Interviewer: An aspartate juts from a short acidic loop on our target, a DUF3168 domain-containing protein from Acuticoccus, beside strands carrying several arginines.

The target reads: MSDARHALLAEVHRVLLADGTLGSLLAGPGVFDGVPQGAAYPFVSIGEVRSGALDGDDPPTVEHRIELIVNSRAAGRREASDIADRVRMVLEGEAMAPAGHRMVSMRHRDTDVTASRDGRAYRARLRFRALTEAN

The starting minibinder reads: SKKELIKKIKKVLKKTFGDELRQFLKITKESKNKIEIEVIVVPKKKGLLNFEYTNKGEFPKDYDEKLLKKYLKELKKKIKEFIKKKLQ

This is the structural model for those sequences.
């Protein structure tokens, strides 16, 4: 289960970094599992991740609920929304192959966009459900 | 038991749709007298149909076979209707 989670997150990170259109929307590499101090805006970070086995057919399937967070300091929510739309397109559209595993499905569940307390930043939280199984 | 209910539902869905679909079940809520089960269905092969069907249903923990049979009949109907709608 933790092996499947690690493999999935590494593959999510890889495909997001490989997407040229997303790269043109972000500062620097701009996709982080752990956000470095002083990260330049805008950037995407991996948020909460929960994984659990499903009672399915053989081979066993793991359900992952993944949160990705778009962080923007633009004057309004459009930058965060545009980046979130691209992240969704990449993750639902790209063939992903987590190491030692196979993608069964990857589906966007919801997105919310909120302003920071001081009104100087916007954050889009994307939530996905992924199903993986071991090869 | 919860495990037996899941096993029975999976067996029927696999028998009905197993050539074309994959099925997964998950307990999403549990109370004193009831459980909530999420059923997840995806195409077995990539192709013309690309979807994820989900359905949540509640079951009394002391269900009998008649209730289970009725639930499965309705669930199968809902899955078939969903697939048919996707083909339109």
């Amino acid at each position: 289960m933790s092996d499947a989670r690690h493999a999935l997150l590494a593959e999510v990170h890889r495909v997001l970094l490989a997407d040229g259109t997303l790269g043109s929307l972000l500062a620097g590499p701009g996709v982080f599992d752990g956000v470095p101090q002083g990260a330049a805006y805008p950037f995407v970070s991996i948020g909460e991740v929960r994984s659990g086995a499903l009672d399915g057919d053989d081979p066993p399937t793991v359900e992952h609920r993944i949160e990705l967070i778009v962080n923007s300091r633009a004057a309004g929510r459009r930058e965060a929304s545009d980046i979130a739309d691209r992240v969704r397109m990449v993750l639902e559209g790209e063939a992903m192959a987590p190491a030692g595993h196979r993608m069964v499905s990857m589906r966007h569940r919801d997105t919310d966009v909120t302003a920071s307390r001081d009104g100087r930043a916007y954050r889009a939280r994307l939530r996905f459900r992924a199903l993986t199984e071991a090869n | 038991s919860k495990k037996e209910l899941i096993k029975k539902i999976k067996k029927v869905l696999k028998k009905t749709f197993g050539d074309e679909l994959r099925q997964f079940l998950k307990i999403t809520k549990e109370s004193k007298n009831k459980i909530e089960i999420e059923v997840i269905v995806v195409p077995k092969k990539k192709g013309l149909l690309n979807f994820e069907y989900t359905n949540k249903g509640e079951f009394p923990k002391d269900y009998d076979e008649k209730l289970l049979k009725k639930y499965l009949k309705e669930l199968k109907k809902k899955i078939k209707e969903f697939i048919k709608k996707k083909l339109q």

Designer: That aspartate is the target's Asp57. Every structure and binding effect here is computed, and none is measured.

Interviewer: The binder's Lys26, on its first strand, touches target Leu54 and pairs with Glu63, close to Arg65 and Arg129. Which way does Lys26→Phe shift affinity?

Designer: Upward, in the prediction, so we keep it. The binder repositions, and Phe26 rests against target Asp55 and forms a backbone hydrogen bond with it. Binder Lys14 gains a salt bridge to Asp57. Removing a positive charge near arginines may favor this arrangement.

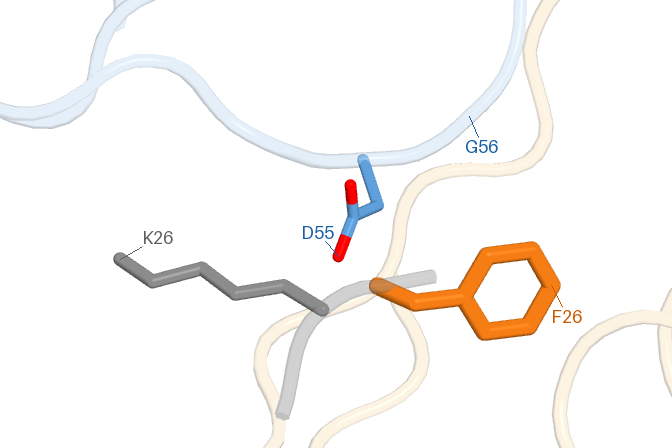
Lys26→Phe by target Asp55 and Gly56, old binder overlaid on the new pose, with the old side chain gray, the new orange and target residues blue. These views use one predicted model apiece and draw its polar contacts as dashes; the description keeps to bonds found in a majority of the models.

Interviewer: The binder's loop residue Glu52 hydrogen-bonds to target Ser105 and pairs with Arg107. Is binding preserved, improved or reduced after Glu52→Met?

Designer: Predicted binding is reduced. Methionine lies against target Ser105 and Leu131, which apparently cannot replace those polar interactions.

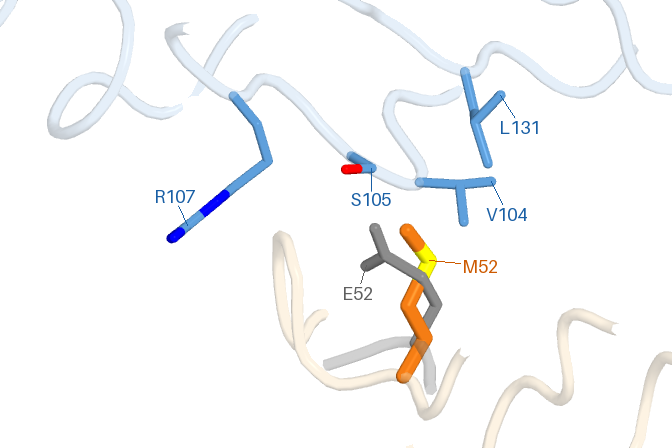
Glu52→Met with target Ser105, Arg107 and Leu131.

Interviewer: So if I introduce Glu52→Tyr instead, does binding go down?

Designer: Yes, it is expected to drop. Tyrosine keeps the hydrogen bond to target Ser105, so that bond seems insufficient. An uncharged ring may suit this polar patch poorly.

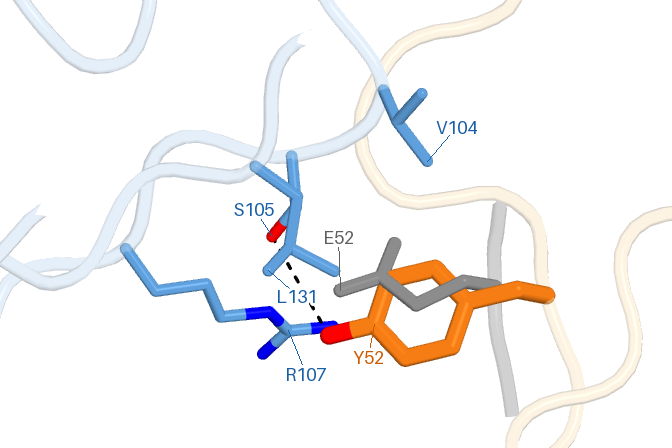
Glu52→Tyr with target Ser105, Arg107 and Leu131.

Interviewer: Thr54, on the binder's third strand, only grazes target Arg129. Does Thr54→Ile impair binding?

Designer: No, it improves predicted binding and joins the best design so far. Isoleucine is just as peripheral, so the contacts offer little explanation.

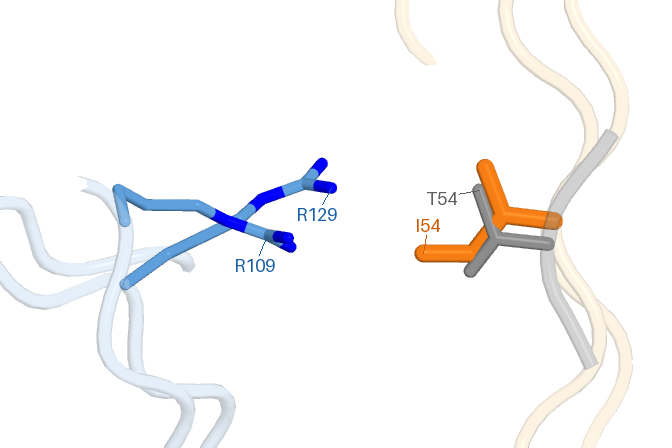
Thr54→Ile near target Arg109 and Arg129.

Interviewer: Lys14, in the binder's first helix, has that salt bridge to target Asp57. How does Lys14→Arg change affinity?

Designer: The prediction lowers it sharply. Yet the bridge survives, and binder Phe24 gains backbone hydrogen bonds to Asp57. The contacts don't account for the loss.

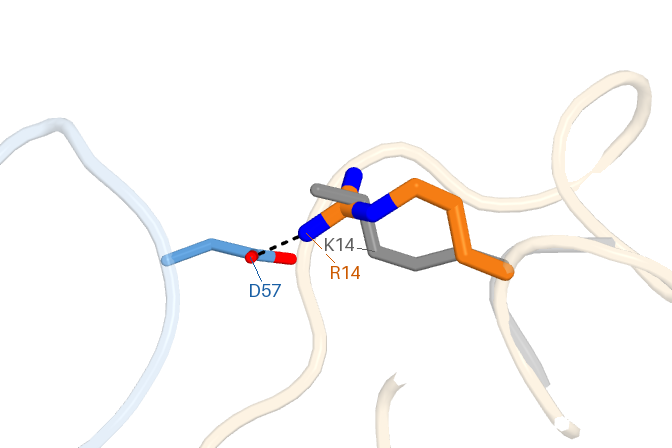
Lys14→Arg with target Asp57.

Interviewer: Phe24, on the binder's first strand, brushes target Asp55, Gly56 and Asp57. Which direction does Phe24→Val take affinity?

Designer: Downward, as modelled. Val24 hydrogen-bonds to Asp57 through its backbone, so again extra bonds bring no benefit, and the cause is unclear.

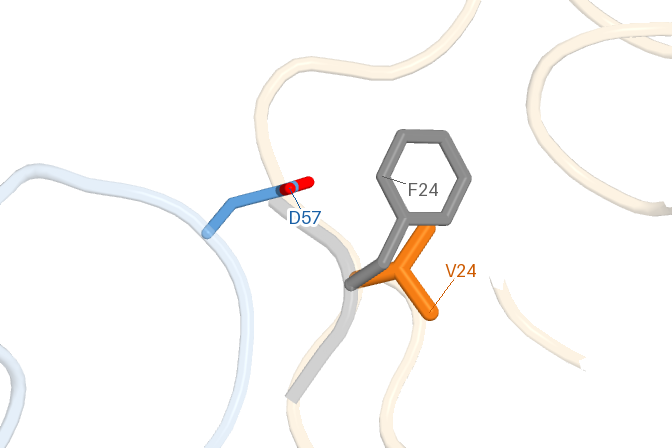
Phe24→Val with target Asp57.

Interviewer: Next is Ile6→Lys/Glu38→Asp/Ile40→Leu/Ile54→Val. The binder's helical Ile6 touches target Asp55. On its strands, Glu38 pairs with target Arg129, Ile40 meets Leu131, and Ile54 skims Arg129. Is binding preserved, improved or reduced?

Designer: Greatly reduced, by prediction. Lys6 gains a salt bridge to target Asp55, but the shorter Asp38 loses Arg129, and Leu40 and Val54 hardly reach the target. A looser hold on the target's strands may be responsible, though no mutation is isolated.

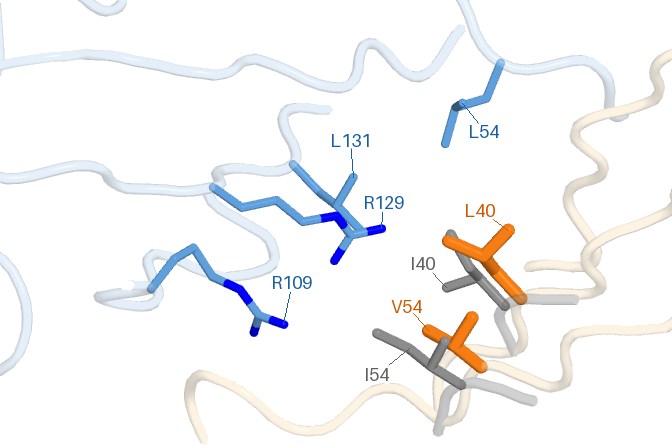
Ile40→Leu/Ile54→Val with target Leu54, Arg129 and Leu131.

Interviewer: Binder Lys14 and Glu38 hold their salt bridges. In the binder's loop, Leu48 grazes target Val104, while Asn50 hydrogen-bonds with Val104, Met106 and Arg107. With Lys14→Gly/Glu38→Arg/Leu48→Asp/Asn50→Glu, does binding go down?

Designer: Yes, predicted binding falls steeply, and no reliable docked arrangement emerges. Plausibly, removing one salt bridge, reversing another's charge and disturbing the loop is too much together.

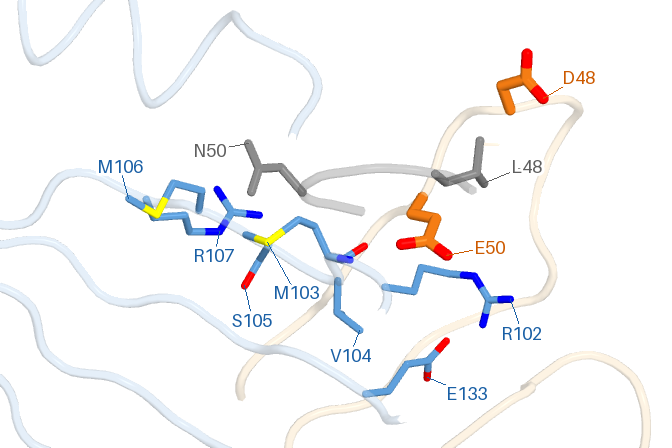
Asn50→Glu/Leu48→Asp overlaid on the earlier pose, by target Val104, Ser105, Met106 and Arg107.

Interviewer: Phe51, in that binder loop, has only glancing contact with target Arg107. Does Phe51→His impair binding?

Designer: No, predicted binding is left about intact, so Phe51 stays. Histidine just skims target Val104 and Arg107, suggesting neither ring contributes much.

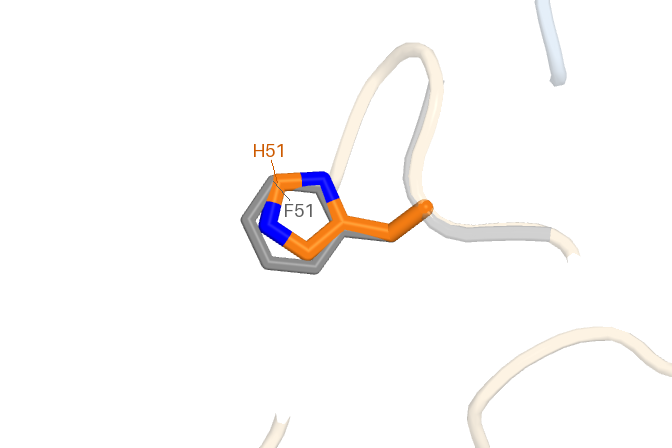
Phe51→His, with no target residue close enough to draw.

Interviewer: Binder Lys10 and Lys14 both pair with target Asp57. Gln23, on the first strand, hydrogen-bonds to target Thr61 and the Pro59 backbone, and Ile54 remains near Arg129. What does Lys10→His/Lys14→Arg/Gln23→Lys/Ile54→Ser do to affinity?

Designer: It probably raises it, and all four carry forward. His10 hydrogen-bonds to target Asp57 and Arg14 pairs with it, while binder Phe24 adds backbone bonds there. Lys23 keeps glutamine's hydrogen bonds and gains a salt bridge to target Glu133. Ser54 stays marginal. The new bridge may help, but credit belongs to the set. Arg14 fared badly alone, so context evidently matters.

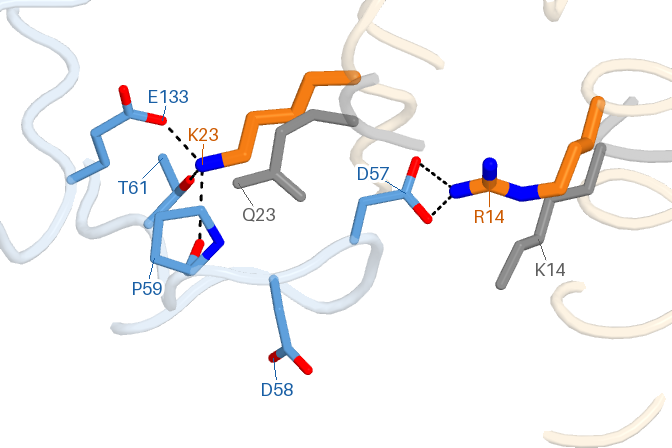
Gln23→Lys/Lys14→Arg with target Asp57, Pro59, Thr61 and Glu133.

Interviewer: Arg22, on the binder's first strand, pairs with target Glu133 but sits near Arg102. Phe24 bonds to target Asp57, and binder Leu49 and Phe51 graze Val104 and Arg107 respectively. Which way does Arg22→Leu/Phe24→Val/Leu49→Ile/Phe51→Lys move affinity?

Designer: Neither way; predicted affinity is about unchanged, and we leave these out. Leu22 sheds both an attraction and a repulsion, which may cancel. Val24 retains the backbone bonds, Ile49 finds no lasting contact, and Lys51 brushes target Glu92 and Ser105.

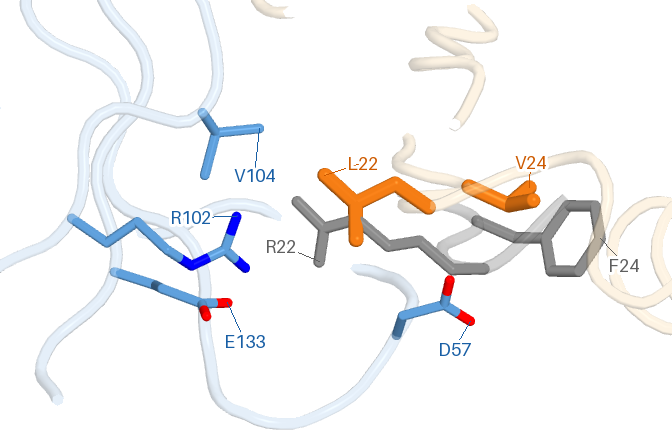
Phe24→Val/Arg22→Leu with target Asp57, Arg102 and Glu133.

Interviewer: Ile27, on that same binder strand, leans on target Leu54. Is binding preserved, improved or reduced with Ile27→His?

Designer: Preserved, in the model, so Ile27 remains. Histidine leans there too, suggesting this contact tolerates some polarity.

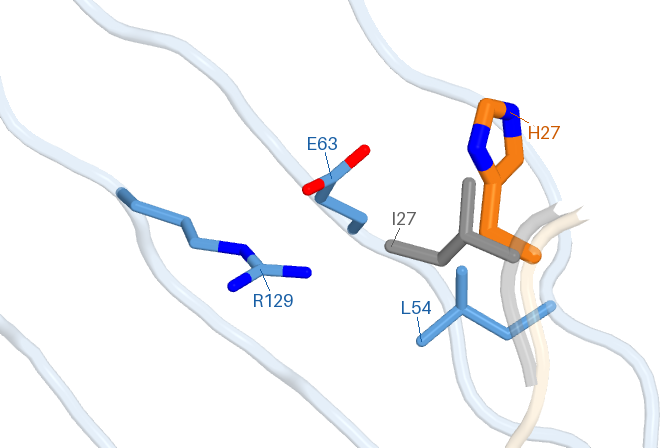
Ile27→His with target Leu54, Glu63 and Arg129.

Interviewer: Binder Lys23 links target Pro59, Thr61 and Glu133, and Phe24 bonds to Asp57, while binder Phe51 and Ser54 lie at the fringe. If I introduce Lys23→His/Phe24→Trp/Phe51→Met/Ser54→Asn, does binding go down?

Designer: Yes, heavily, in the prediction. The binder shifts, His23 and Met51 have no stable contacts, and Asn54 stays peripheral. Trp24 loses target Asp57 and only brushes Thr61. Disruption of the first strand's hold is a likely cause, but the mutations can't be separated.

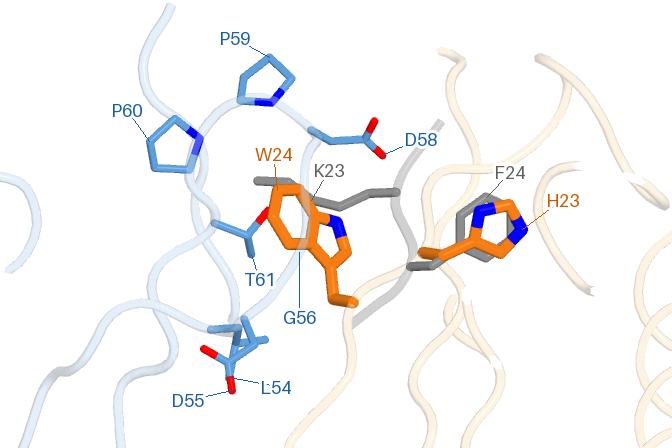
Phe24→Trp/Lys23→His by target Gly56, Pro59 and Thr61, with the old binder overlaid on the new pose.

Interviewer: Binder Glu52 still engages target Ser105 and Arg107. Does Glu52→Arg impair binding?

Designer: No, computed binding is about the same, and glutamate stays. Arginine keeps the Ser105 bond despite facing the like charges of target Arg107 and Arg129. So the salt bridge looks dispensable here. Given methionine and tyrosine earlier, a flexible, strongly polar side chain may matter more than the sign of its charge.

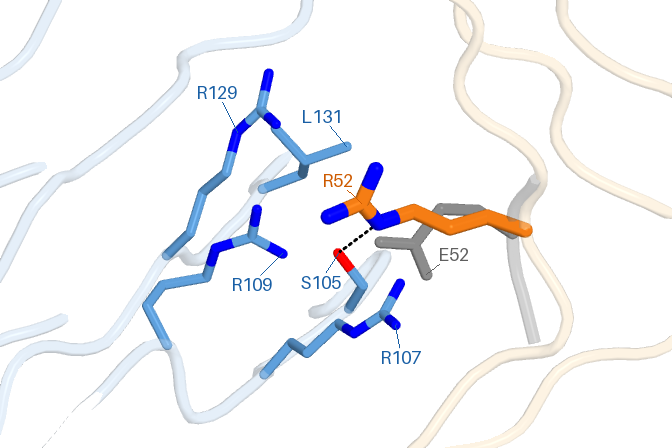
Glu52→Arg with target Ser105, Arg107 and Arg129.

Interviewer: The binder's loop residue Leu49 scarcely reaches target Val104. How does Leu49→Ile alone change affinity?

Designer: It likely raises it, making this the best design so far. Ile49 nestles against target Met103 and Ser105, and binder Asn50 regains a backbone hydrogen bond with Val104. Branching near the backbone may steady the loop, although Ile49 lacked these contacts in the earlier combination.

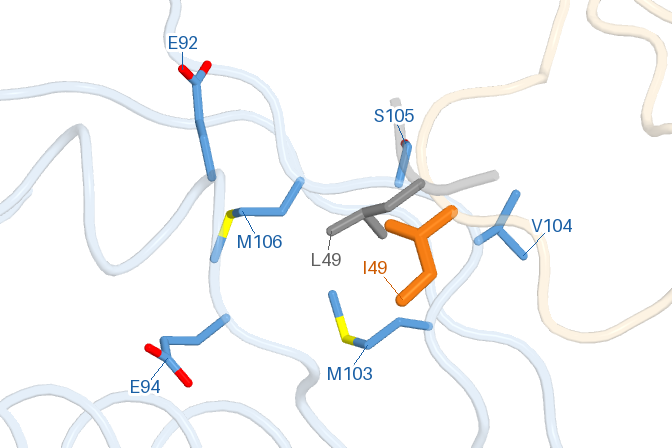
Leu49→Ile with target Met103, Val104 and Ser105.

Interviewer: Binder Lys23 and Asn50 hold their polar networks, Ile27 touches target Leu54, and Ile49 meets Met103 and Ser105. Which way does Lys23→Met/Ile27→Phe/Ile49→Met/Asn50→Arg shift affinity?

Designer: Downward; affinity likely drops. Met23 only rests on target Asp57, Phe27 keeps Leu54, and Met49 loses its grip. Arg50 trades asparagine's network for a bond to the target's Glu94 backbone. The combined losses probably explain it.

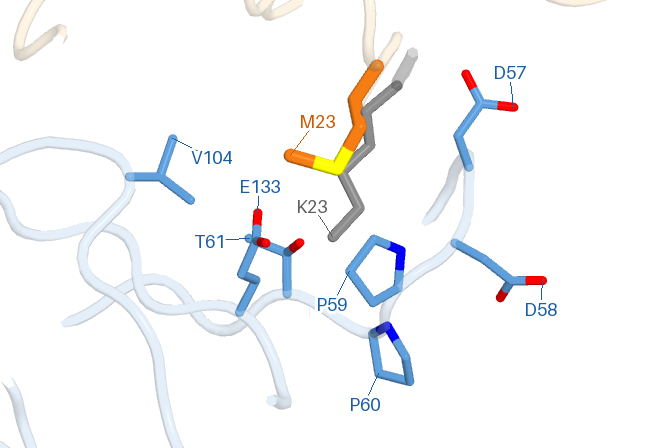
Lys23→Met with target Asp57, Pro59, Thr61 and Glu133.

Interviewer: Which design comes out best overall?

Designer: The one carrying Lys10→His/Lys14→Arg/Gln23→Lys/Lys26→Phe/Leu49→Ile/Thr54→Ser. It is predicted to bind far better than the start, with a confidently modelled interface.

Its sequence is: SKKELIKKIHKVLRKTFGDELRKFLFITKESKNKIEIEVIVVPKKKGLINFEYSNKGEFPKDYDEKLLKKYLKELKKKIKEFIKKKLQ

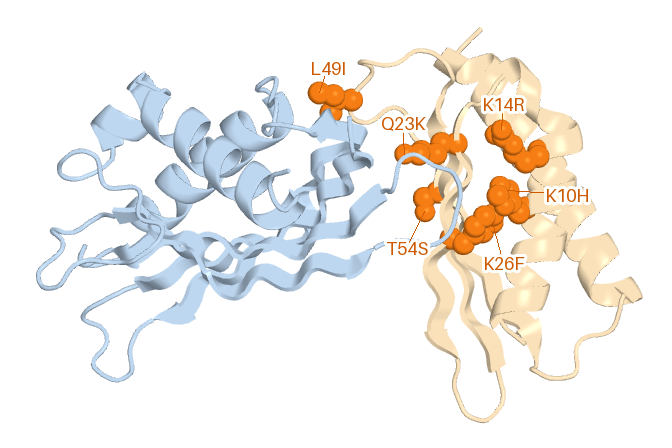
The final complex, target pale blue and binder pale orange, with side chains that differ from the start as orange spheres.

Interviewer: What does this target want from a binder?

Designer: The predictions favor holding two regions. At the target's acidic loop, they favor backbone hydrogen bonds from binder Phe24 and Phe26, with His10 and Arg14 together around Asp57. Lysine at binder position 23 reaches target Pro59, Thr61 and Glu133.

Along the target's strands, they favor branched, hydrophobic Ile49 and small, polar Asn50 against the stretch from Met103 to Arg107. Binder Glu38 reaches Arg129, Ile40 covers Leu131, and position 52 suits a flexible charged residue. Binder positions 27 and 51 tolerate histidine.

They disfavor methionine or tyrosine at binder position 52, Arg14 or Val24 introduced alone, and combinations that strip contacts from positions 23, 38 or 50. An added hydrogen bond or salt bridge doesn't guarantee better predicted binding.